Mutating a minibinder against a Phycisphaerae phosphoesterase

The target was a phosphoesterase from Phycisphaerae, or possibly one domain of it. The binding site lay across several of its helices and the glycine-containing loops beside them.

Target sequence: MALVGLLSDSHGEWLRTQKAISVLRNQGCDYILHMGDIETHEVLDALAGTNVSMVFGNCDFLSHLESYAISLGLDVQHPAGTIEIDGKRIAFLHGHDEKQYLRFLDDPSIDVIVHGHTHEKRDEMVNNTRCINPGALHHAPVYTVAVLDTSSDSLTFHELD

The starting minibinder had 82 residues: REELARMLGGGFTYERLARVFGDPARYRRLRERFPKEARFLAAARAHLASDDPDRQERAFVILANLAQDPRFRALLERLIRE

Structure prediction before any mutation:
């Protein structure tokens, strides 16, 4: 039984990312997933020291970001990652690679897909797979993160300034 | 670099942090109390051993974020005084 914090699409907004992490920690999240579009070292700095697993998105220049993230101790699972919590297998990716997204969608062992890219909140079932987008921390009318309660399957969005 | 030290608190100088992380016994106590943070502690230790100011800054970033947990901050403060 765990709370999983979800955030994505920081696009260089390190202060908002820092606030997002604080919100998720204050909610008691045991795991945090970042679905990419980091863009800057300052956003990686904001993630460091938290139990976050992350991927990179289409706006991320890996030659500069990946080694820096690893040097901070961040759990980089690029281009996509999976975790298993309470018997649920959660895949996470940025979502710009449509082929990878469809592969997860067609994989019967994946219960939940978490992605970003569109900057739009999402919580819907596609066949037997729950697809979640926590929203974005930039380039959106409202900035949000999400908390998934794996015991109740409840998903809650939290707005940020 | 001084700005990051202020984020942690003025008592957390580079010299004090390097001394704690460079002492196997004190470092082991951090690792034992905070096993889930092992990757971050190892990264901070490696950075604190470097003369490169950019690496030292990364250590402060890691430790400032870890110290948001008051249990981590309290242990680190105690280890600095020992």
């Amino acid at each position: 039984m765990a709370l999983v914090g979800l955030l994505s699409d920081s696009h260089g907004e390190w202060l908002r990312t820092q606030k997002a992490i604080s919100v998720l920690r204050n909610q008691g999240c045991d795991y945090i997933l970042h679905m990419g579009d980091i863009e800057t070292h300052e956003v990686l700095d904001a993630l460091a020291g938290t139990n976050v697993s992350m991927v990179f998105g289409n706006c991320d220049f890996l030659s500069h970001l990946e080694s820096y993230a690893i040097s901070l101790g961040l759990d980089v699972q690029h281009p996509a990652g999976t975790i298993e919590i309470d018997g649920k297998r959660i895949a996470f990716l940025h979502g710009h690679d449509e082929k990878q997204y469809l592969r997860f969608l067609d994989d019967p062992s994946i219960d939940v897909i978490v992605h970003g890219h569109t900057h739009e909140k999402r919580d819907e079932m596609v066949n037997n797979t729950r697809c979640i987008n926590p929203g974005a921390l930039h380039h959106a009318p409202v900035y949000t993160v999400a908390v998934l309660d794996t015991s109740s399957d409840s998903l809650t969005f939290h707005e940020l300034d | 670099r001084e700005e990051l030290a202020r984020m942690l608190g003025g008592g957390f100088t580079y010299e004090r942090l390097a001394r704690v992380f460079g002492d196997p016994a004190r470092y082991r106590r951090l690792r034992e109390r905070f096993p889930k943070e092992a990757r971050f502690l190892a990264a901070a230790r490696a950075h604190l051993a470097s003369d490169d100011p950019d690496r030292q800054e990364r250590a402060f970033v890691i430790l400032a974020n870890l110290a948001q947990d008051p249990r981590f901050r309290a242990l680190l403060e105690r280890l600095i005084r020992e």

All complexes here were computer models, so the binding outcomes are predictions rather than measurements.

The binder first docked through its fourth and fifth helices, against the target stretches from Asp45 to Thr50 and from Tyr68 to Asp75. Each candidate carried two binder mutations and was compared with the reference, meaning the best design up to then. Neither mutation in a pair was tested alone, so the reasons I offer are inferences.

The first candidate, Ala43Phe with Arg58Tyr, had lower predicted affinity. In helix 4, Ala43 had only grazed target Ser71 to Gly73. In helix 5, Arg58 had rested on target Tyr68 and Leu72 and hydrogen-bonded to Ser71. Rigid aromatic rings may have fitted poorly here, but no reliable pose emerged to show it.

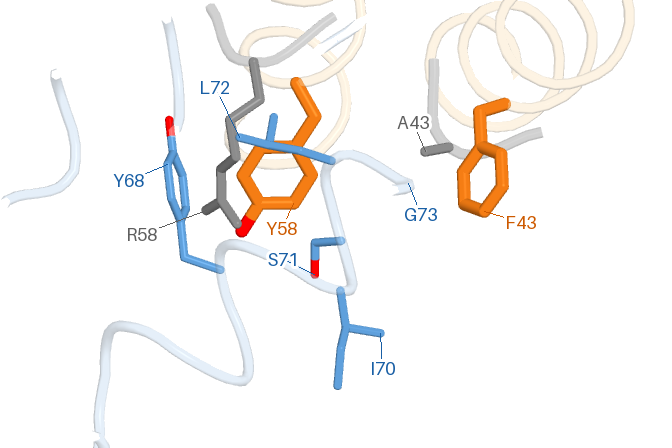
Arg58Tyr and Ala43Phe near target Tyr68, Ser71 and Leu72, with old side chains gray, new ones orange and target residues blue. Dashes in these pictures mark polar contacts in a single prediction; the discussion ignores those that don't recur across predictions.

Asn65Leu with Gln68Lys was predicted to diminish binding sharply. Binder Asn65 had hydrogen-bonded to the backbone of target Asp45 and Ala48, which a leucine side chain cannot do. Binder Gln68 had only brushed target Ser22 and Arg25, where a lysine might meet charge repulsion. The new binding position was uncertain.

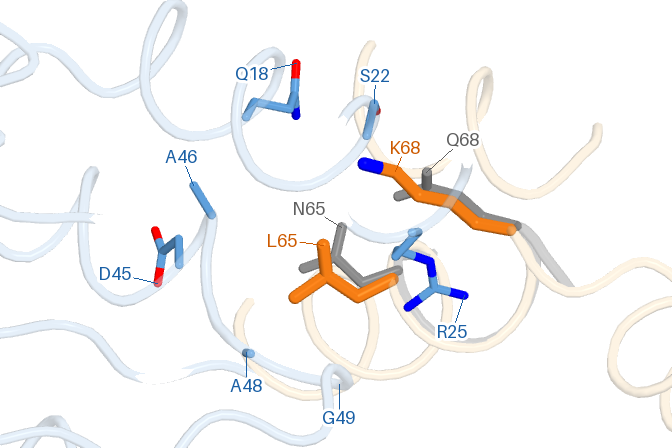
Asn65Leu and Gln68Lys laid onto the earlier pose, near target Arg25, Asp45 and Ala48.

With Arg39Ser and Val61Arg, the modelled interface deteriorated. Ser39 kept the hydrogen bond to the backbone of target Gly73 but lost the arginine's packing against Gly73 and Asp75. Arg61 leaned on target Asp45, as valine had, and added a salt bridge. The pose also moved, and the new charge pair evidently did not compensate.

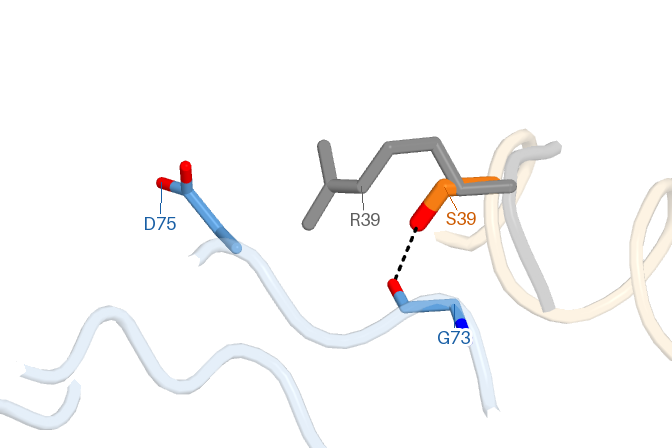
Arg39Ser beside target Gly73 and Asp75.

Predicted affinity was much lower for Arg39Ile with Val61Phe, which could not be placed with confidence. Isoleucine had no side-chain donor for the backbone of target Gly73, and phenylalanine brought a large nonpolar ring to the position facing charged target Asp45. Either could have been costly.

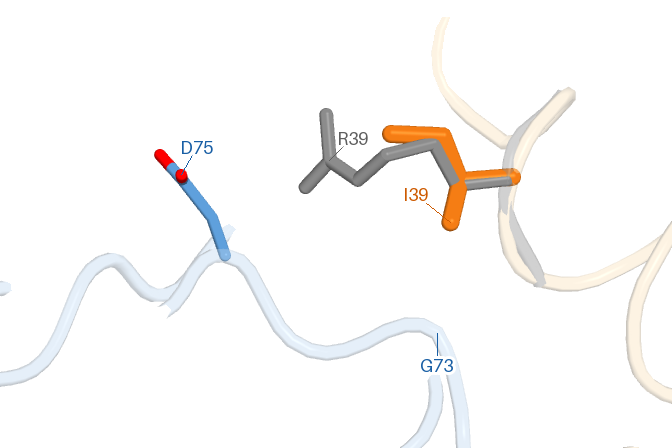
Arg39Ile laid onto the earlier pose, beside target Gly73 and Asp75.

Phe21Val with Phe40Ala was predicted to boost binding, and this candidate became the reference. Position 21, in helix 2, had no lasting target contact before or after. Phe40, in helix 4, had spread across target Ala48 to Thr50 and Leu72 to Leu74, whereas alanine packed only on Ala48.

The binder also resettled. Its His47 traded a hydrogen bond to the backbone of target Ser71 for one to Asp45, and its Arg58 left target Tyr68 and Ser71. Binder Lys36 now met target Gly73, and binder Arg39 bonded to the backbone of target Ile70. Perhaps the ring, for all its contacts, had propped the helix away from a better fit.

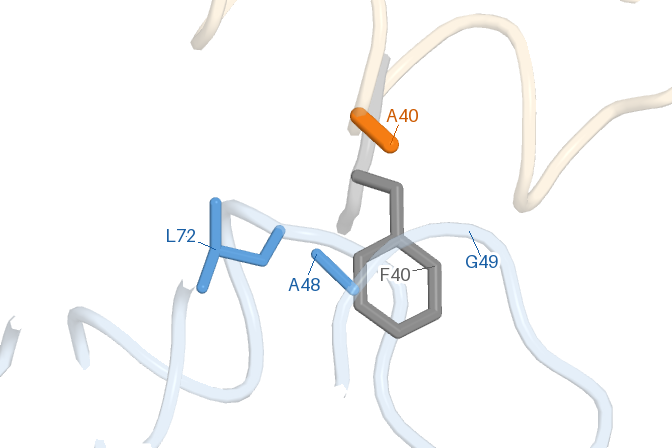
Phe40Ala near target Ala48, Gly49 and Leu72, with the old binder laid onto the new pose.

The modelled interface improved with Asp23Ser and Glu37Lys, and both were carried forward. Loop position 23 stayed clear of the target. In helix 4, Lys37 just reached target Gly49 and Asn51, where glutamate had made no stable contact. Binder His47 gained packing on target Asp45, and Arg58 on target Trp14. Meanwhile, binder Arg58, Val61 and Gln68 respectively lost a salt bridge to target Glu42, packing on Ala46 and a hydrogen bond to Arg25. Removing negative charge may have suited this acidic site, though the contacts gave no clear explanation.

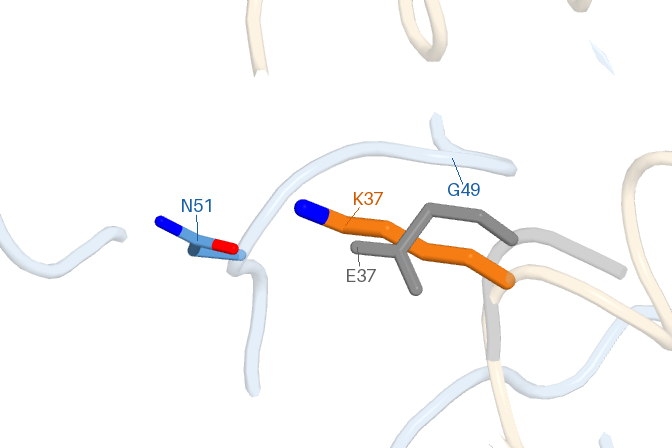
Glu37Lys near target Gly49 and Asn51.

Glu57Val with Ile62Val left predicted affinity about unchanged, so the reference stayed. Both sat in helix 5. Val57 only skimmed target Trp14, on which glutamate had packed, and Val62 kept target Ala48 but lost Asp45. Some trimming at these positions seemed tolerable.

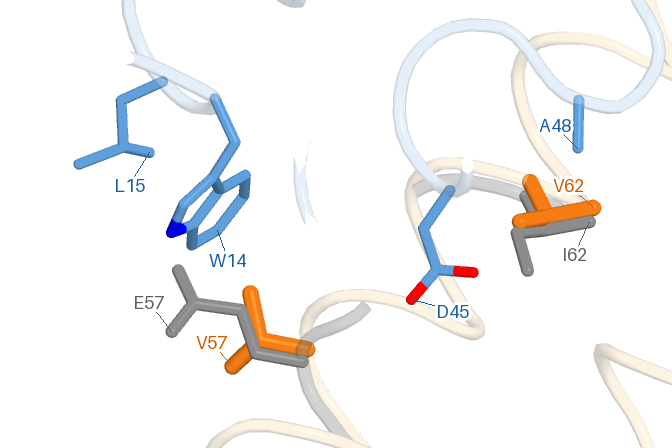
Glu57Val and Ile62Val with target Trp14, Asp45 and Ala48.

For Arg39Phe with Leu66Asn, predicted affinity was far lower and no dependable pose was found. Arg39 had bonded to the backbone of target Ile70 and lain against Ser71 and Gly73, while Leu66, in helix 5, had covered target Gly49. The pair removed a hydrogen-bond donor at one spot and greasy packing at the other.

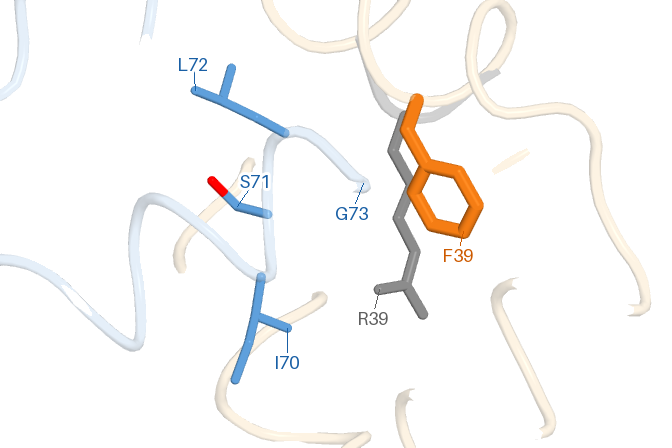
Arg39Phe near target Ile70, Ser71 and Gly73.

The modelled interface deteriorated badly with Arg58Gln and Ile62Leu. Arg58 had packed on target Trp14, Glu42 and Asp45, forming a salt bridge with Asp45. Glutamine hydrogen-bonded to Asp45 and the Glu42 backbone but lost both the bridge and Trp14. Leu62 kept target Asp45 and lost Ala48.

Elsewhere, binder Lys37 and Val61 gained packing, but Lys36 lost its salt bridge to target Asp75, and Ala40 lost its hold on target Ala48 and the Leu72 backbone. Neutral hydrogen bonds were apparently a poor substitute for the charge pairs.

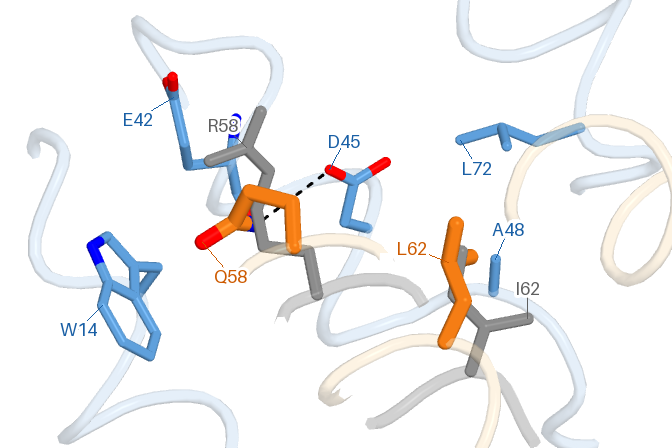
Arg58Gln and Ile62Leu with target Trp14, Glu42, Asp45 and Ala48.

Glu57Ala with Leu66Tyr was predicted to diminish binding greatly, and its placement was unresolved. Alanine shortened the side chain that had met target Trp14, and tyrosine enlarged the one over target Gly49. Since valine had been tolerated at 57, I would suspect the tyrosine first.

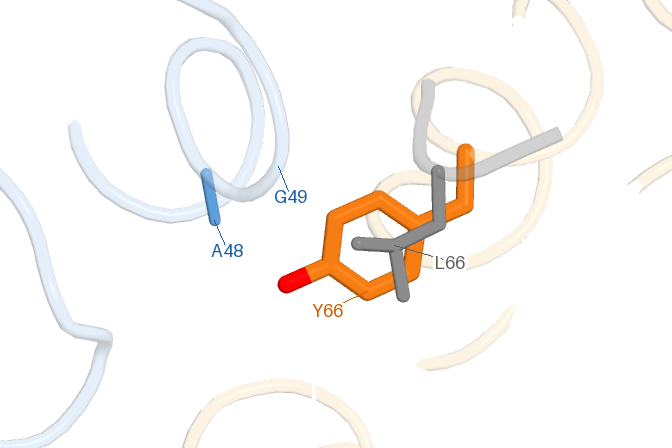
Leu66Tyr beside target Ala48 and Gly49.

Glu57Asn with Leu66Arg gave much lower predicted affinity too, again without a trustworthy pose. Asparagine offered less reach toward target Trp14. Glycine has no side chain, so binder Leu66 had lain close to the target backbone at Gly49, probably an awkward place for a long, charged arginine.

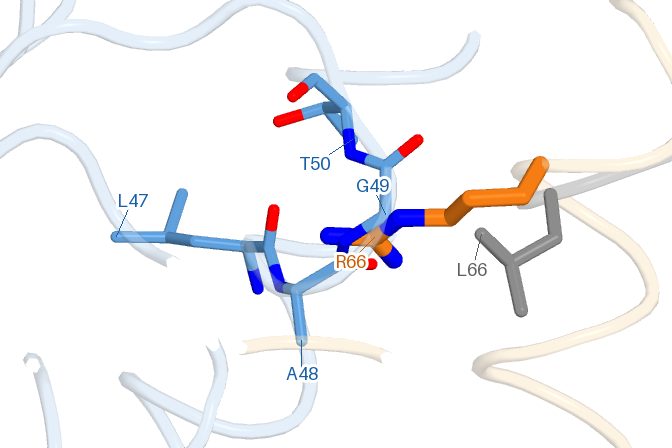
Leu66Arg laid onto the earlier pose, near target Leu47 to Thr50.

Lys36Arg and Asn65Met together made the modelled interface deteriorate severely, leaving no convincing pose. Arginine preserved the charge with which Lys36 had paired with target Asp75. Methionine, however, could not replace the hydrogen bonds from Asn65 to the backbone of target Ala46 and Ala48, making it the likelier problem.

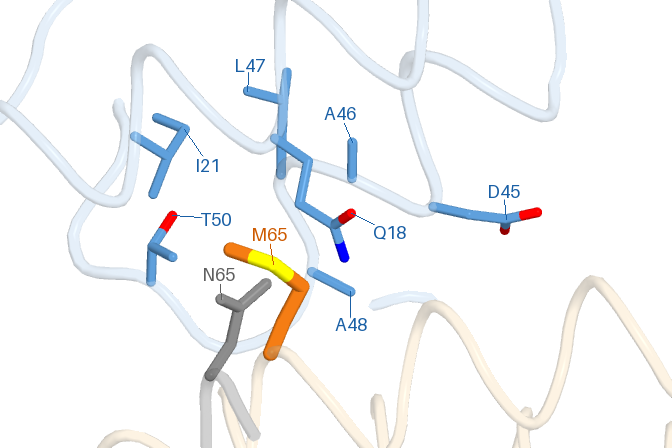
Asn65Met near target Ala46, Ala48 and Thr50.

Predicted affinity was far lower with Glu57Pro and Arg58Lys. Pro57 lost target Trp14 and may have strained helix 5. Lys58 still packed on target Glu42 and Asp45, but its salt bridge moved to Glu42 and it too left Trp14. Binder Val61 picked up target Trp14 and Ala46, seemingly to little avail. Arginine's broad, flat tip may be better than lysine's at engaging a ring and a carboxylate together.

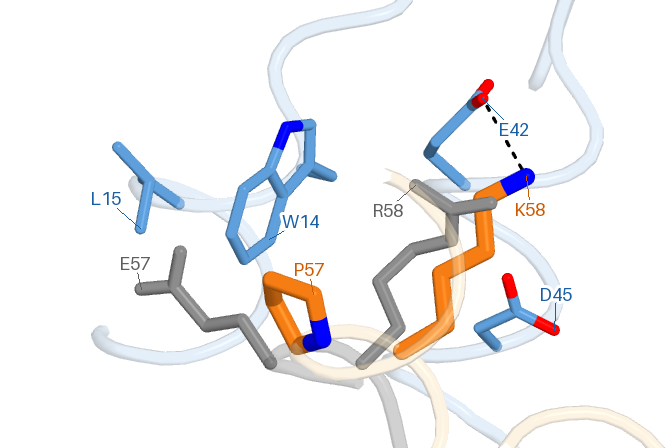
Glu57Pro and Arg58Lys with target Trp14, Glu42 and Asp45.

Asn65Ile with Asp69Asn was predicted to diminish binding steeply, and no pose stood out. Binder Asp69, in a loop, had made no regular target contact. That pointed to isoleucine which, like leucine and methionine, lacked the amide that had bonded to the target backbone around Ala48.

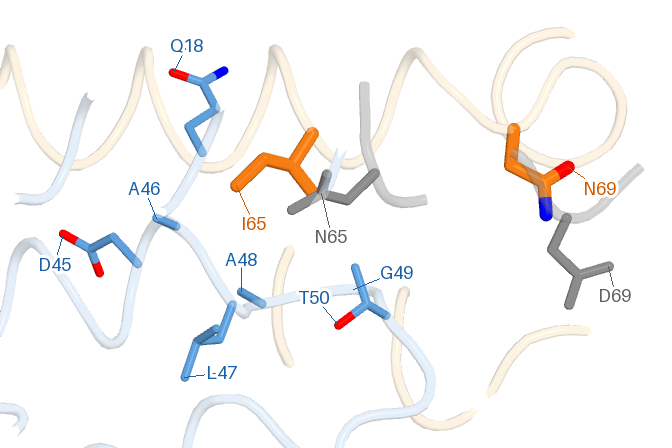
Asn65Ile and Asp69Asn, with target Asp45 to Thr50.

Lys36Glu with Arg58Lys had much lower predicted affinity and could not be positioned reliably. Glutamate put a negative charge where lysine had paired with target Asp75, so repulsion was plausible. The candidate also gave up the arginine that had spanned target Trp14 and Asp45.

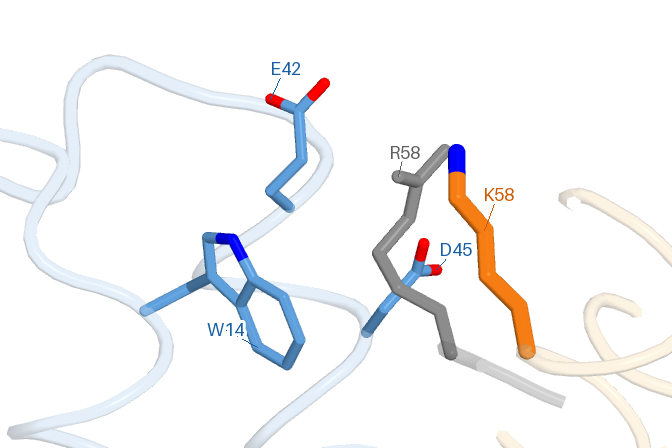
Arg58Lys laid onto the earlier pose, with target Trp14, Glu42 and Asp45.

Ala42Arg with Ala59Gly raised predicted affinity and became the new reference. Neither position, in helices 4 and 5 respectively, touched the target consistently before or after. Binder Lys37 gained a hydrogen bond to target Asn51, while binder His47 lost one to target Tyr68. Added positive charge or altered helix packing might have helped, but the contacts did not reveal why.

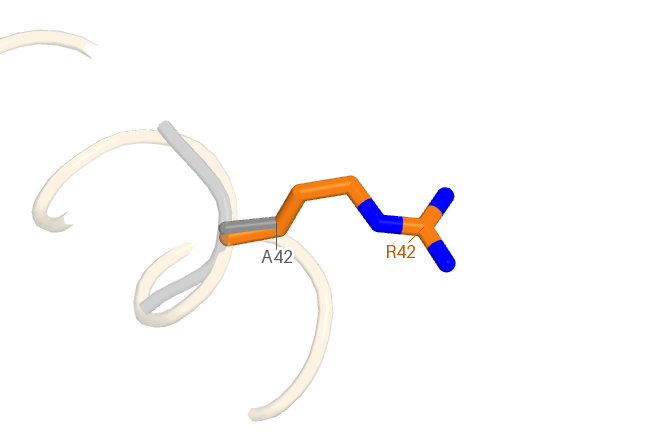
Ala42Arg, with no target residue close enough to be drawn.

With Leu66Ala and Asp69Asn, the modelled interface deteriorated. Ala66 hardly reached target Gly49, and Asn69 remained out of contact. Binder Lys36 lost target Gly73 and Asp75, and binder Lys37 swapped target Asn51 for the Gly49 backbone. New packing by binder Leu4 on target Gln18 and Arg39 on target Leu72 apparently did not make up for this. Alanine was probably too small for leucine's job.

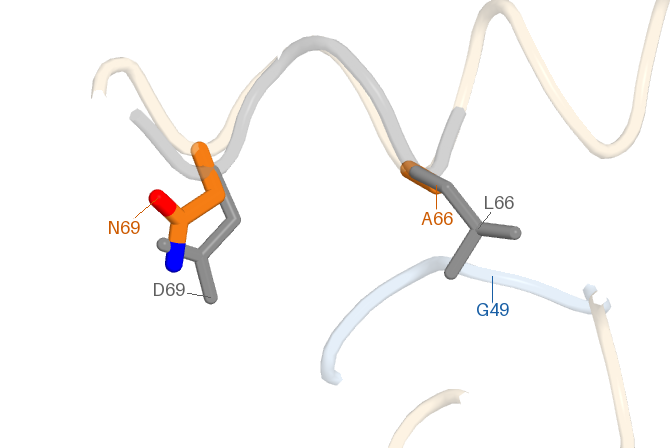
Leu66Ala and Asp69Asn, with target Gly49.

The best design overall therefore carried Phe21Val, Asp23Ser, Glu37Lys, Phe40Ala, Ala42Arg and Ala59Gly. Its predicted affinity was far higher than at the start, and its interface was modelled with confidence.

Final sequence: REELARMLGGGFTYERLARVVGSPARYRRLRERFPKKARALRAARAHLASDDPDRQERGFVILANLAQDPRFRALLERLIRE

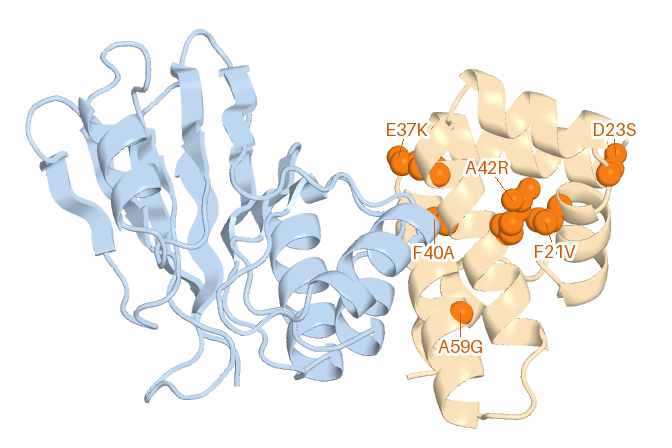
The whole final complex, with the target pale blue, the binder pale orange and side chains that differ from the start as orange spheres.

On binder helix 5, the predictions favored Arg58 against target Trp14, Glu42 and Asp45, Asn65 bonding to the backbone of target Ala46 and Ala48, and a medium-sized hydrophobic Leu66 over target Gly49. Every candidate that replaced one of these fared worse, although always with a second mutation. Around them, binder Glu57, Val61, Ile62 and Gln68 packed on target Trp14, Gln18, Asp45 with Ala48, and Arg25, respectively, and valine was tolerated at 57 and 62.

On helix 4, they favored Lys36 for target Asp75, Lys37 for Asn51, Arg39 against Gly73 and His47 for Asp45, plus a small Ala40 whose backbone bonded to that of target Leu72. They argued against an acid at 36, hydrophobic replacements at 39 or 65, large side chains at 40 or 61, proline at 57, and swapping Leu66 for anything tiny, polar or bulky.